# Mutating a minibinder against a Kiloniella nucleotidyl transferase domain protein

A phenylalanine carried on a loop is the landmark of this site, with an arginine a few residues before it and a helical tyrosine elsewhere on the binding surface. The target is a polymerase nucleotidyl transferase domain-containing protein from Kiloniella, and the binder has 94 residues. All structures and outcomes here are computed, and none has been checked by experiment.

Target sequence: MTGNTAKKRHSYEQVLNCLSISELLADVDYEVIGTPPLGIDIADSDIDISCFSSVPDALAQKLSTALTDHKDLSQRTLSFPPYKTELLSFTFMEWLIEFFIQDRSLKDQFGVRHFLLERRLLSLLGSKFIQQLIRLKQQGMKTEPAFAKLLGITGDPYINLLSLEDLSDQKIKQLLPCSLK

Starting binder: MRFKKLSEKEKKEIDKKLEEFVKNKDFKKALKIIAKYGYGEKSEKYVKQVFEEVPELFDPNGSEVILSLSDFSDSDKKILIDARLLYQEYLKSQ

In silico complex, binder last:
């Protein structure tokens, strides 16, 4: 048995504050998405920041300039017509941080749609569901597959989980197996 | 800080490689190009052909096929998932 307790990473909120994200993106339509703001992150979860820009490469350049002290900063430029996407990533305070910048409005970006739906599901489905979700993720399952498995949704989880966006809260609760209530 | 930005010549070479891989039905190599670089508008039809031709990626009833591709990193899979969702949106608009 080791005599040391492993150090926990700083919270994602502390990391965002140290990076002054709210000031850096003050004039930018952005959302912090993914598992940390949902409260279901695991030890190797990332911090994901989705941004809208009508000129993604200009925003990426502004961020790269502001983040120049992070020597591991990397950038990928992707074109998936009709959209242009810039990804910036670096490690800071033991978190992998990724900016996803696209010339598509936030509400339509798939990462944001999954995040908003998942936030709604967590508010509706209760602590037994959440405990089992975290268990599946700790076993290596990705977030959307884990939601789909527990809700009995078959097929491609990334596509089929989004079908719940149009369901009422009551219909969503009806998907929950009795064992998870 | 190091950035790799593709020249217009490099973009054309990548688009040509993507076309060649799709024509030869080397879909894993095509997917690796898509994950690393995306694709240009001239190559869009070849990307849609990849999503049409590889059933394990394109089960419209929600296959987890992209996640089972052992040759791809988690980052590559996230990018391919996004591209596939965009293709599914295109199908719904037809």
């Amino acid at each position: 048995m080791t005599g040391n307790t492993a150090k926990k990473r700083h919270s994602y909120e502390q990391v965002l504050n140290c990076l002054s994200i709210s000031e850096l993106l003050a004039d930018v339509d952005y959302e912090v998405i993914g598992t940390p703001p949902l409260g279901i992150d695991i030890a190797d979860s990332d911090i994901d920041i989705s941004c809208f820009s009508s000129v993604p490469d200009a925003l990426a350049q502004k961020l790269s300039t502001a983040l120049t002290d992070h020597k591991d900063l990397s950038q990928r430029t992707l074109s998936f017509p009709p959209y242009k996407t810039e990804l910036l990533s670096f490690t800071f305070m033991e978190w992998l941080i990724e900016f996803f910048i696209q010339d598509r409005s936030l509400k339509d970006q798939f990462g944001v749609r999954h995040f908003l739906l998942e936030r709604r599901l967590l508010s509706l489905l209760g602590s037994k569901f959440i405990q089992q979700l975290i268990r599946l993720k700790q076993q290596g399952m990705k977030t959307e597959p884990a939601f789909a498995k527990l809700l009995g949704i078959t097929g491609d989880p990334y596509i089929n989980l989004l079908s719940l966006e149009d369901l009422s809260d009551q219909k969503i609760k009806q998907l929950l197996p009795c064992s998870l209530k | 800080m190091r950035f790799k930005k593709l020249s217009e010549k490099e973009k054309k070479e990548i688009d040509k490689k993507l076309e060649e891989f799709v024509k030869n039905k080397d879909f894993k190599k095509a997917l690796k190009i898509i994950a690393k670089y995306g694709y240009g508008e001239k190559s869009e039809k070849y990307v849609k052909q990849v999503f049409e031709e590889v059933p394990e990626l394109f089960d419209p009833n929600g296959s987890e096929v992209i996640l089972s591709l052992s040759d791809f990193s988690d980052s590559d899979k996230k990018i391919l998932i996004d591209a596939r969702l965009l293709y599914q949106e295109y199908l719904k608009s037809q």

Binder helix 5 supplies most of the starting contacts, reaching target R76, F80, F110 and Y158. Each step mutates the working design, meaning the best binder so far.

Step 1. The predicted effect of A35→N/L67→F/L85→I on binding is a large reduction. Binder A35 had made a backbone hydrogen bond to target R76, while both leucines lay against target Y158, with binder L85 also touching target F110 and I159. The variant cannot be placed reliably, so no single mutation can be blamed.

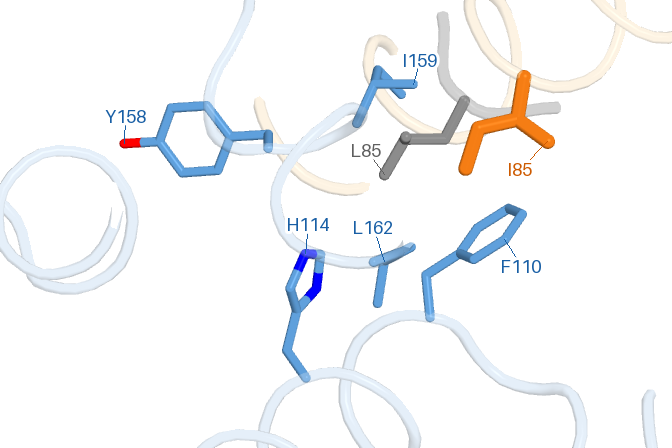
L85→I beside target F110, Y158 and I159, with the old side chain gray, the new one orange and target residues blue. Each close-up shows one of several predicted models, with close polar atoms joined by dashes; the discussion ignores those that don't recur across predictions.

Step 2. A35→E/E64→Y/E89→Y yields a much looser binder in the model. Binder E64 had rested on target P157, and binder E89 had formed salt bridges with target R104 and R113. Tyrosine cannot replace those charge pairs, but with position 35 also changed and no dependable pose, that is only one possible cause.

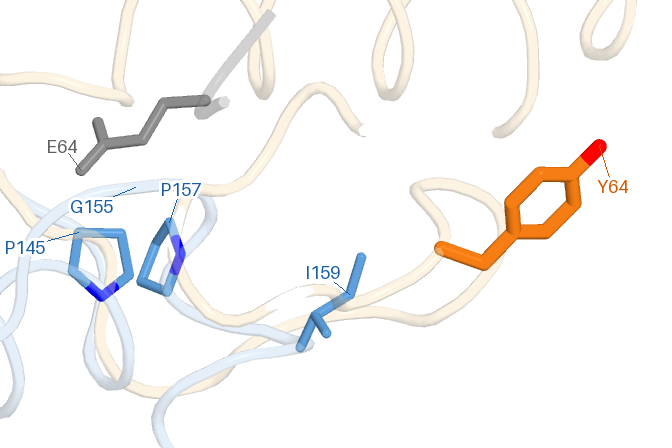
E64→Y laid onto the earlier design's pose, near target P145, G155 and P157.

Step 3. N61→H is flagged for a predicted affinity loss. The asparagine only grazed target G155 and D156, whereas histidine settles against G155. Elsewhere binder Y39 loses a hydrogen bond to target S79 and its contact with target P81, which may outweigh the gains.

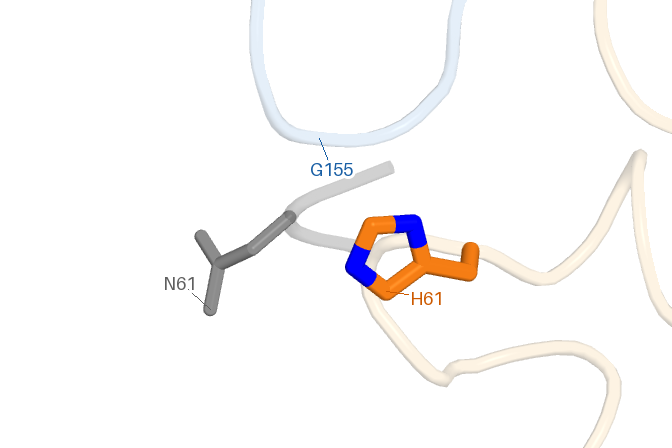
N61→H beside target G155, with the old binder laid onto the new pose.

Step 4. D82→N is expected to give a better binder, and it is carried forward. This helix 5 aspartate sat just at the edge of target F100, Q102 and F110, and asparagine now lies against F100. A neutral amide is probably easier to bury beside an aromatic ring than a carboxylate. Binder F58, D59 and P60 also pick up target Y158, G155 and P157, respectively.

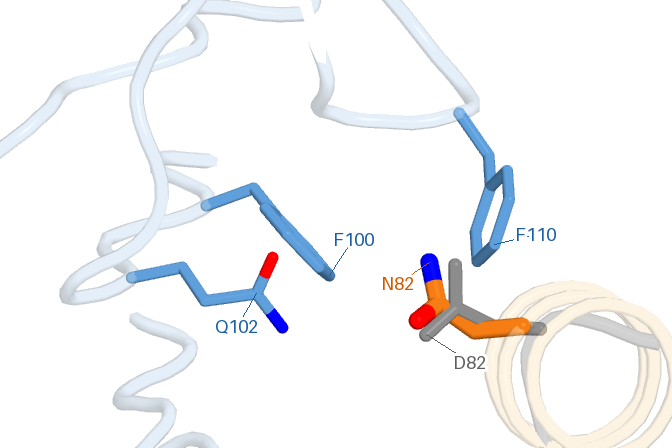
D82→N with target F100, Q102 and F110.

Step 5. Judged against the working design, K4→Y reduces predicted binding. Near the binder's N terminus, lysine skimmed target T77, and tyrosine merely skims target Q75. Binder D59 and P60 lose their new contacts, for no reason evident at the mutated site.

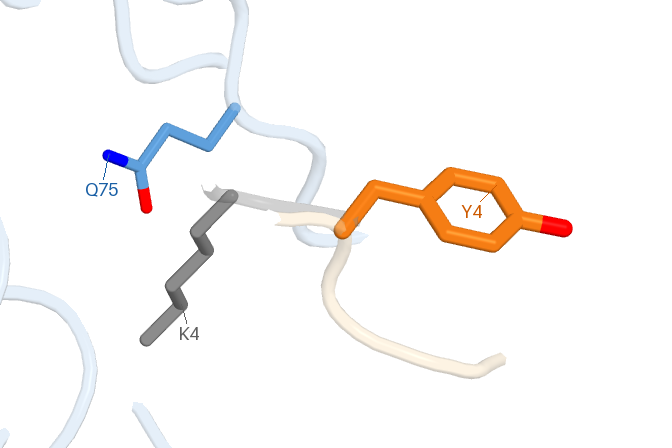
K4→Y near target Q75, with the old binder laid onto the new pose.

Step 6. L86→S, applied to the working design, yields a looser modelled complex. From helix 5, leucine reached three target rings, F80, Y83 and F110, and serine keeps only F80. The small polar side chain presumably leaves this aromatic patch underfilled in the current pose.

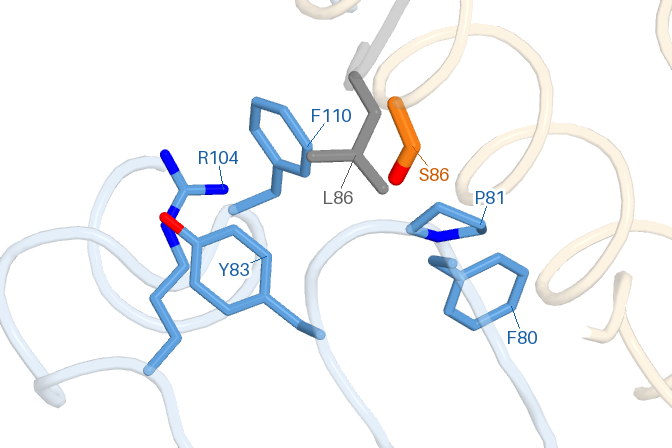
L86→S among target F80, Y83 and F110.

Step 7. R2→D/K4→D/E89→K is flagged for a large loss of computed affinity. Binder D2 gains a hydrogen bond to target T77, and binder D4 stays peripheral. Position 89 gives up target R104, R113 and F110 altogether. Reversing the charge beside two arginines is the likeliest cause, though it is not tested alone.

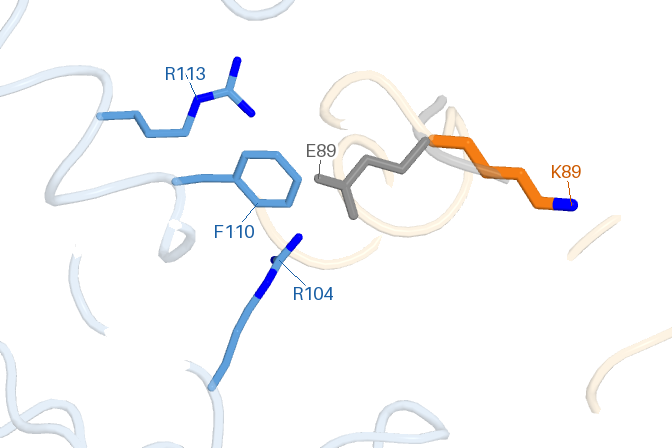
E89→K with target R104, F110 and R113.

Step 8. With A35→W, the binder is expected to be far poorer. The helix 2 backbone bond to target R76 disappears, the indole lies on target F80, and the pose shifts. Binder residues 58 to 60 lose their previous packing. There seems to be too little room for tryptophan in the original arrangement.

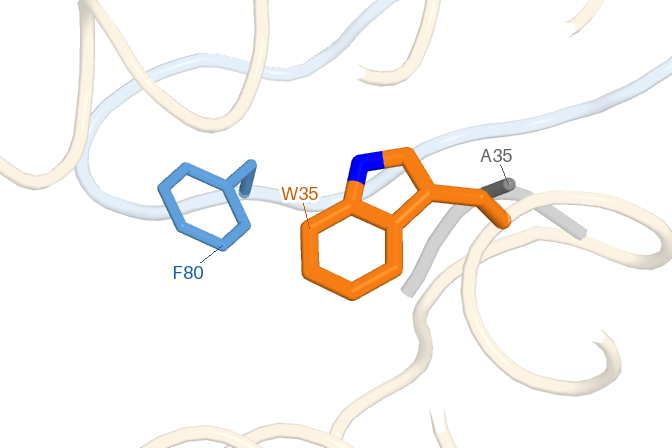
A35→W beside target F80.

Step 9. The computed effect of Y39→F on binding is a reduction. This loop residue still covers target F80 and P81 and keeps its main-chain pairing with target S79, but a second hydrogen bond to S79 goes. That bond came from the binder's backbone, so removing the hydroxyl may act indirectly, by changing how the loop sits.

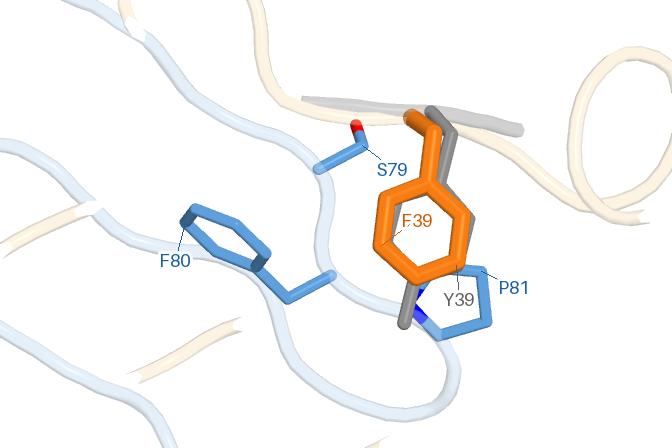
Y39→F with target S79, F80 and P81.

Step 10. F58→I/N61→D/L86→K yields a much weaker binder by prediction, with no convincing docked arrangement. Binder F58 had touched target Y158, while binder N61 had no lasting partner. Putting a charge where leucine met target F80, Y83 and F110 is plausibly costly, but the three effects cannot be separated.

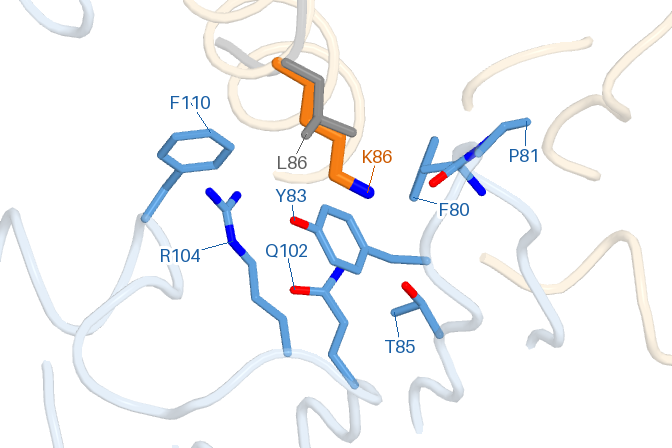
L86→K laid onto the earlier design's pose, near target F80, Y83, R104 and F110.

Step 11. P60→V registers as making little difference to predicted affinity, and it is not kept. The loop trades proline's contact with target P157 for valine's with target A148 and K149, and binder D59 leaves target G155. The exchange appears to be about even.

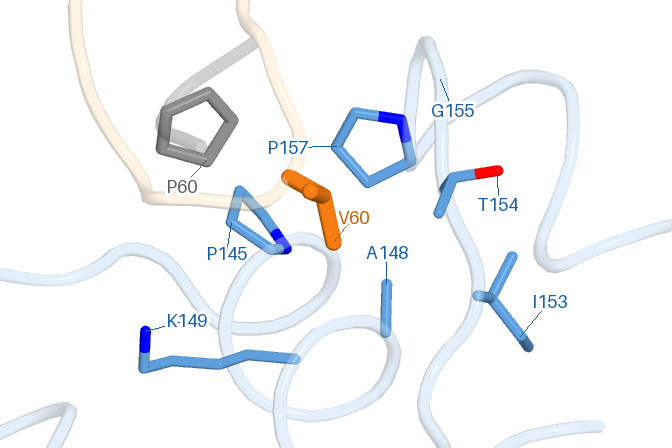
P60→V near target A148, K149 and P157, with the old binder laid onto the new pose.

Step 12. D76→Y is expected to make a far poorer binder. The helix 5 aspartate had paired with target R76, and the variant finds no trustworthy pose. Either the lost charge or the added bulk could be responsible.

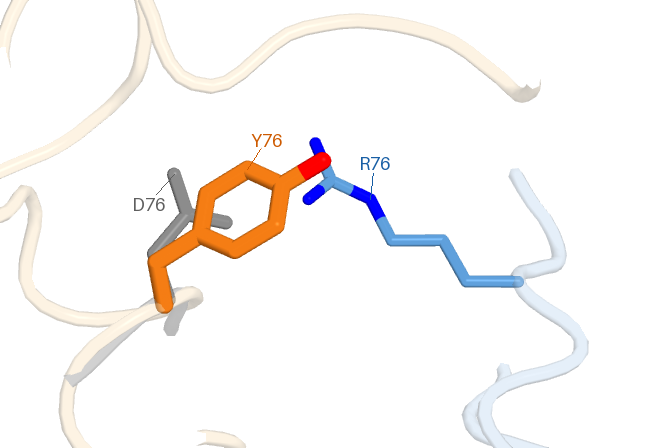
D76→Y beside target R76.

Step 13. The modelled effect of E56→N on binding is neutral, and the working design stands. Neither side chain holds a steady contact with the target, which fits the lack of response at this loop position.

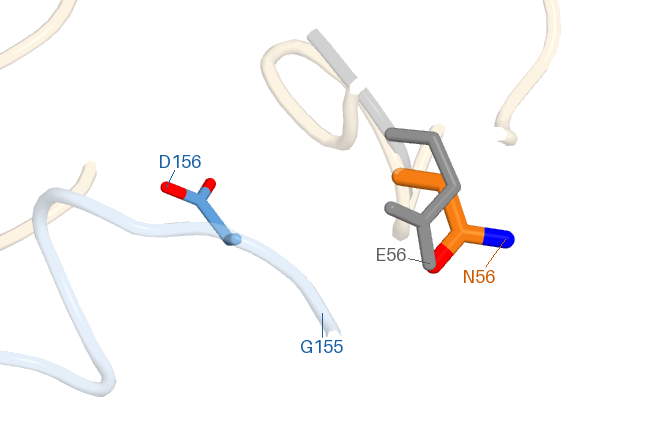
E56→N with target G155 and D156.

Step 14. M1→F/N61→A/D76→S yields far looser predicted binding, and the complex cannot be modelled with confidence. Binder M1 only brushed target L73, and binder N61 had no stable contact. Suspicion therefore falls on removing the acid opposite target R76, this time without adding bulk there, although the other mutations may contribute.

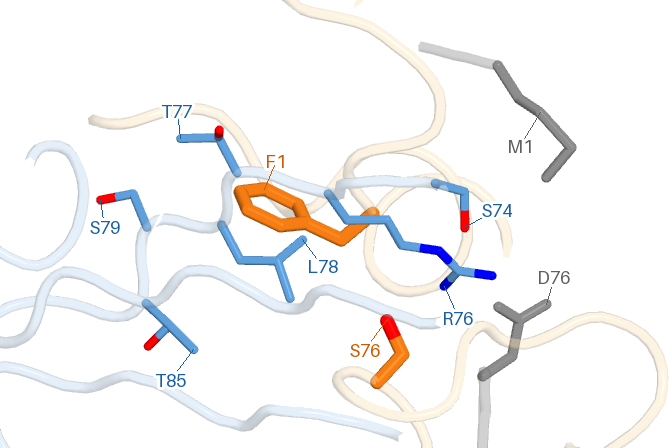
M1→F and D76→S laid onto the earlier design's pose, near target S74, R76 and L78.

Step 15. P60→M/A83→L/L86→S is flagged for a predicted affinity gain, and all three are carried forward. The pose shifts. Binder M60 makes a main-chain hydrogen bond with target D156, position 83 moves from target F80 to L78, and binder S86 touches only target F80. Binder Y39 changes register, pairing its backbone with target T77 instead of S79 and hydrogen bonding to the backbone of target L78. Since L86→S alone was unfavorable, its effect seems to depend on its companions, and no one mutation earns the credit.

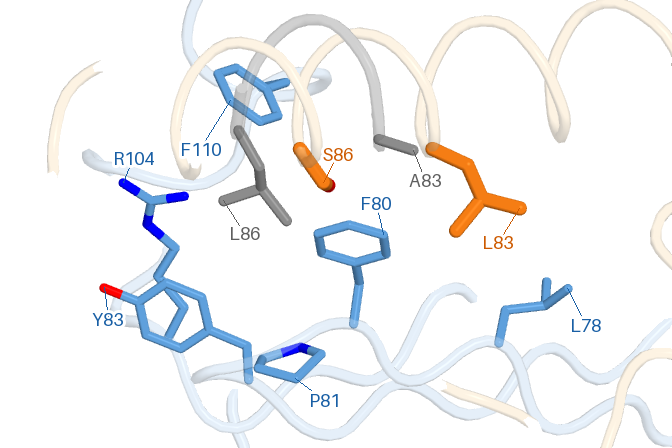
L86→S and A83→L with target L78, F80, Y83 and F110.

Step 16. F58→N is expected to bind better, and it joins the working design. In the shifted pose, neither residue contacts the target steadily, and the salt bridge from binder D76 to target R76 is actually lost. The contacts do not explain this result.

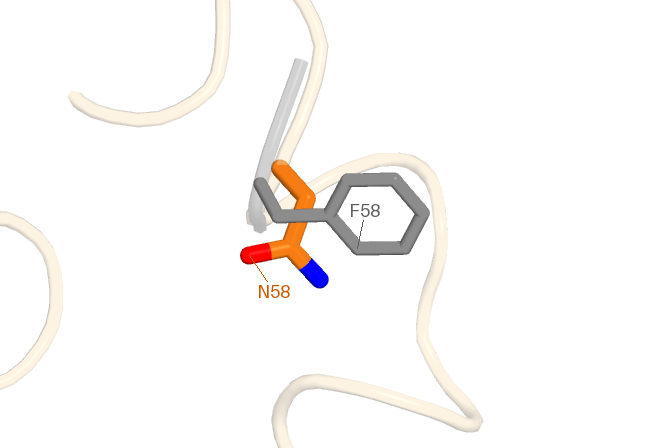
F58→N, with no target residue close enough to be drawn.

Step 17. Against the working design, A35→L/Y39→R/E89→L reduces computed binding. Binder L35 retains the backbone bond to target R76. Binder R39 keeps its pairing with target T77 but loses target L78 and S79, and binder L89 gives up the salt bridge to target R104 and the contact with target F110. Either set of losses could account for the decline.

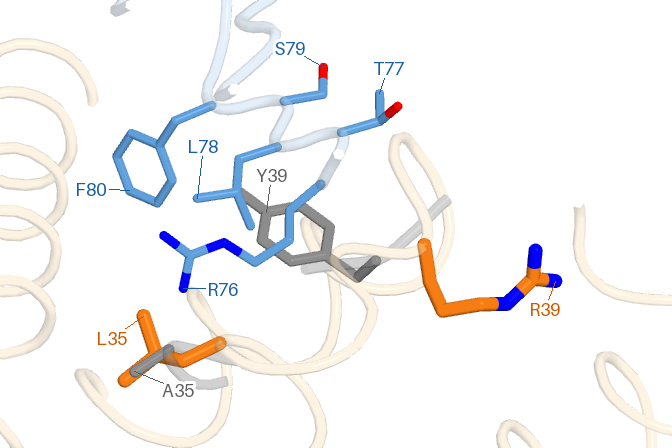
Y39→R and A35→L along target R76, T77, L78 and S79.

Step 18. Y39→H yields a looser binder in the prediction. Histidine preserves most of tyrosine's contacts but not the hydrogen bond to the backbone of target L78, perhaps because it is shorter. Binder L83 also loses contact with target F80, and new contacts at the binder's N terminus apparently do not compensate.

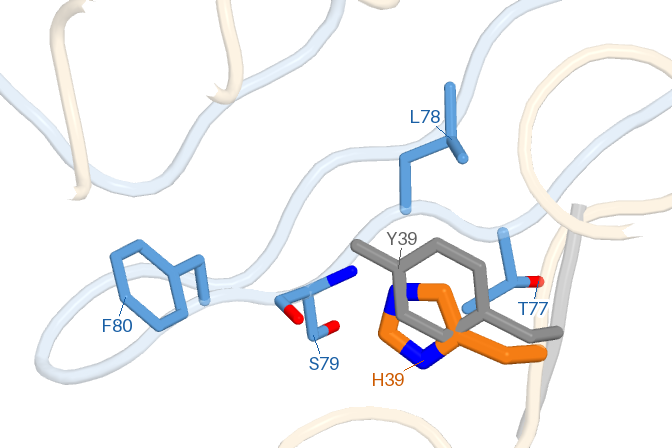
Y39→H with target T77, L78, S79 and F80.

The best design overall comes from step 16 and carries F58→N/P60→M/D82→N/A83→L/L86→S. Its interface is modelled with confidence, and it is predicted to bind far better than the start.

Final binder: MRFKKLSEKEKKEIDKKLEEFVKNKDFKKALKIIAKYGYGEKSEKYVKQVFEEVPELNDMNGSEVILSLSDFSDSDKKILINLRLSYQEYLKSQ

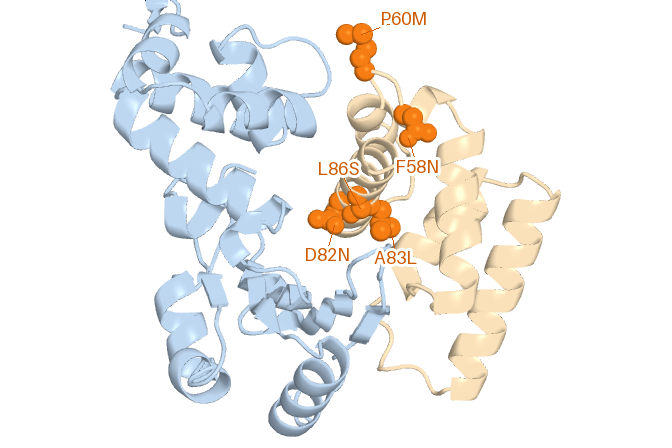
The final complex, with the target pale blue, the binder pale orange and side chains that differ from the start as orange spheres.

The predictions favor a binder whose helix 5 presents an uncharged face to the target's hydrophobic residues. Binder I79 covers target L78 and L87, binder I81 and L85 meet target Y158, and a neutral amide at binder position 82 suits target F100. Target F80 is surrounded by binder V47, L83, S86, Y87 and Y90, although serine at 86 is favored only in company with M60 and L83.

Complementary charges border that face: binder D74 pairs with target K142, binder K78 with target D46, D48 and E98, binder R84 with target D156, and binder E89 with target R104. Beyond the helix, binder A35, Y39 and M60 supply backbone hydrogen bonds, with tyrosine preferred at 39 in both poses. Asparagine is favored at binder position 58 despite making no steady contact.

In the binder, the models argue against tryptophan at 35, tyrosine at 76 and shrinking L86 to serine on its own. Replacing E89 or putting lysine at 86 also looks unfavorable, though that evidence comes only from combined mutations.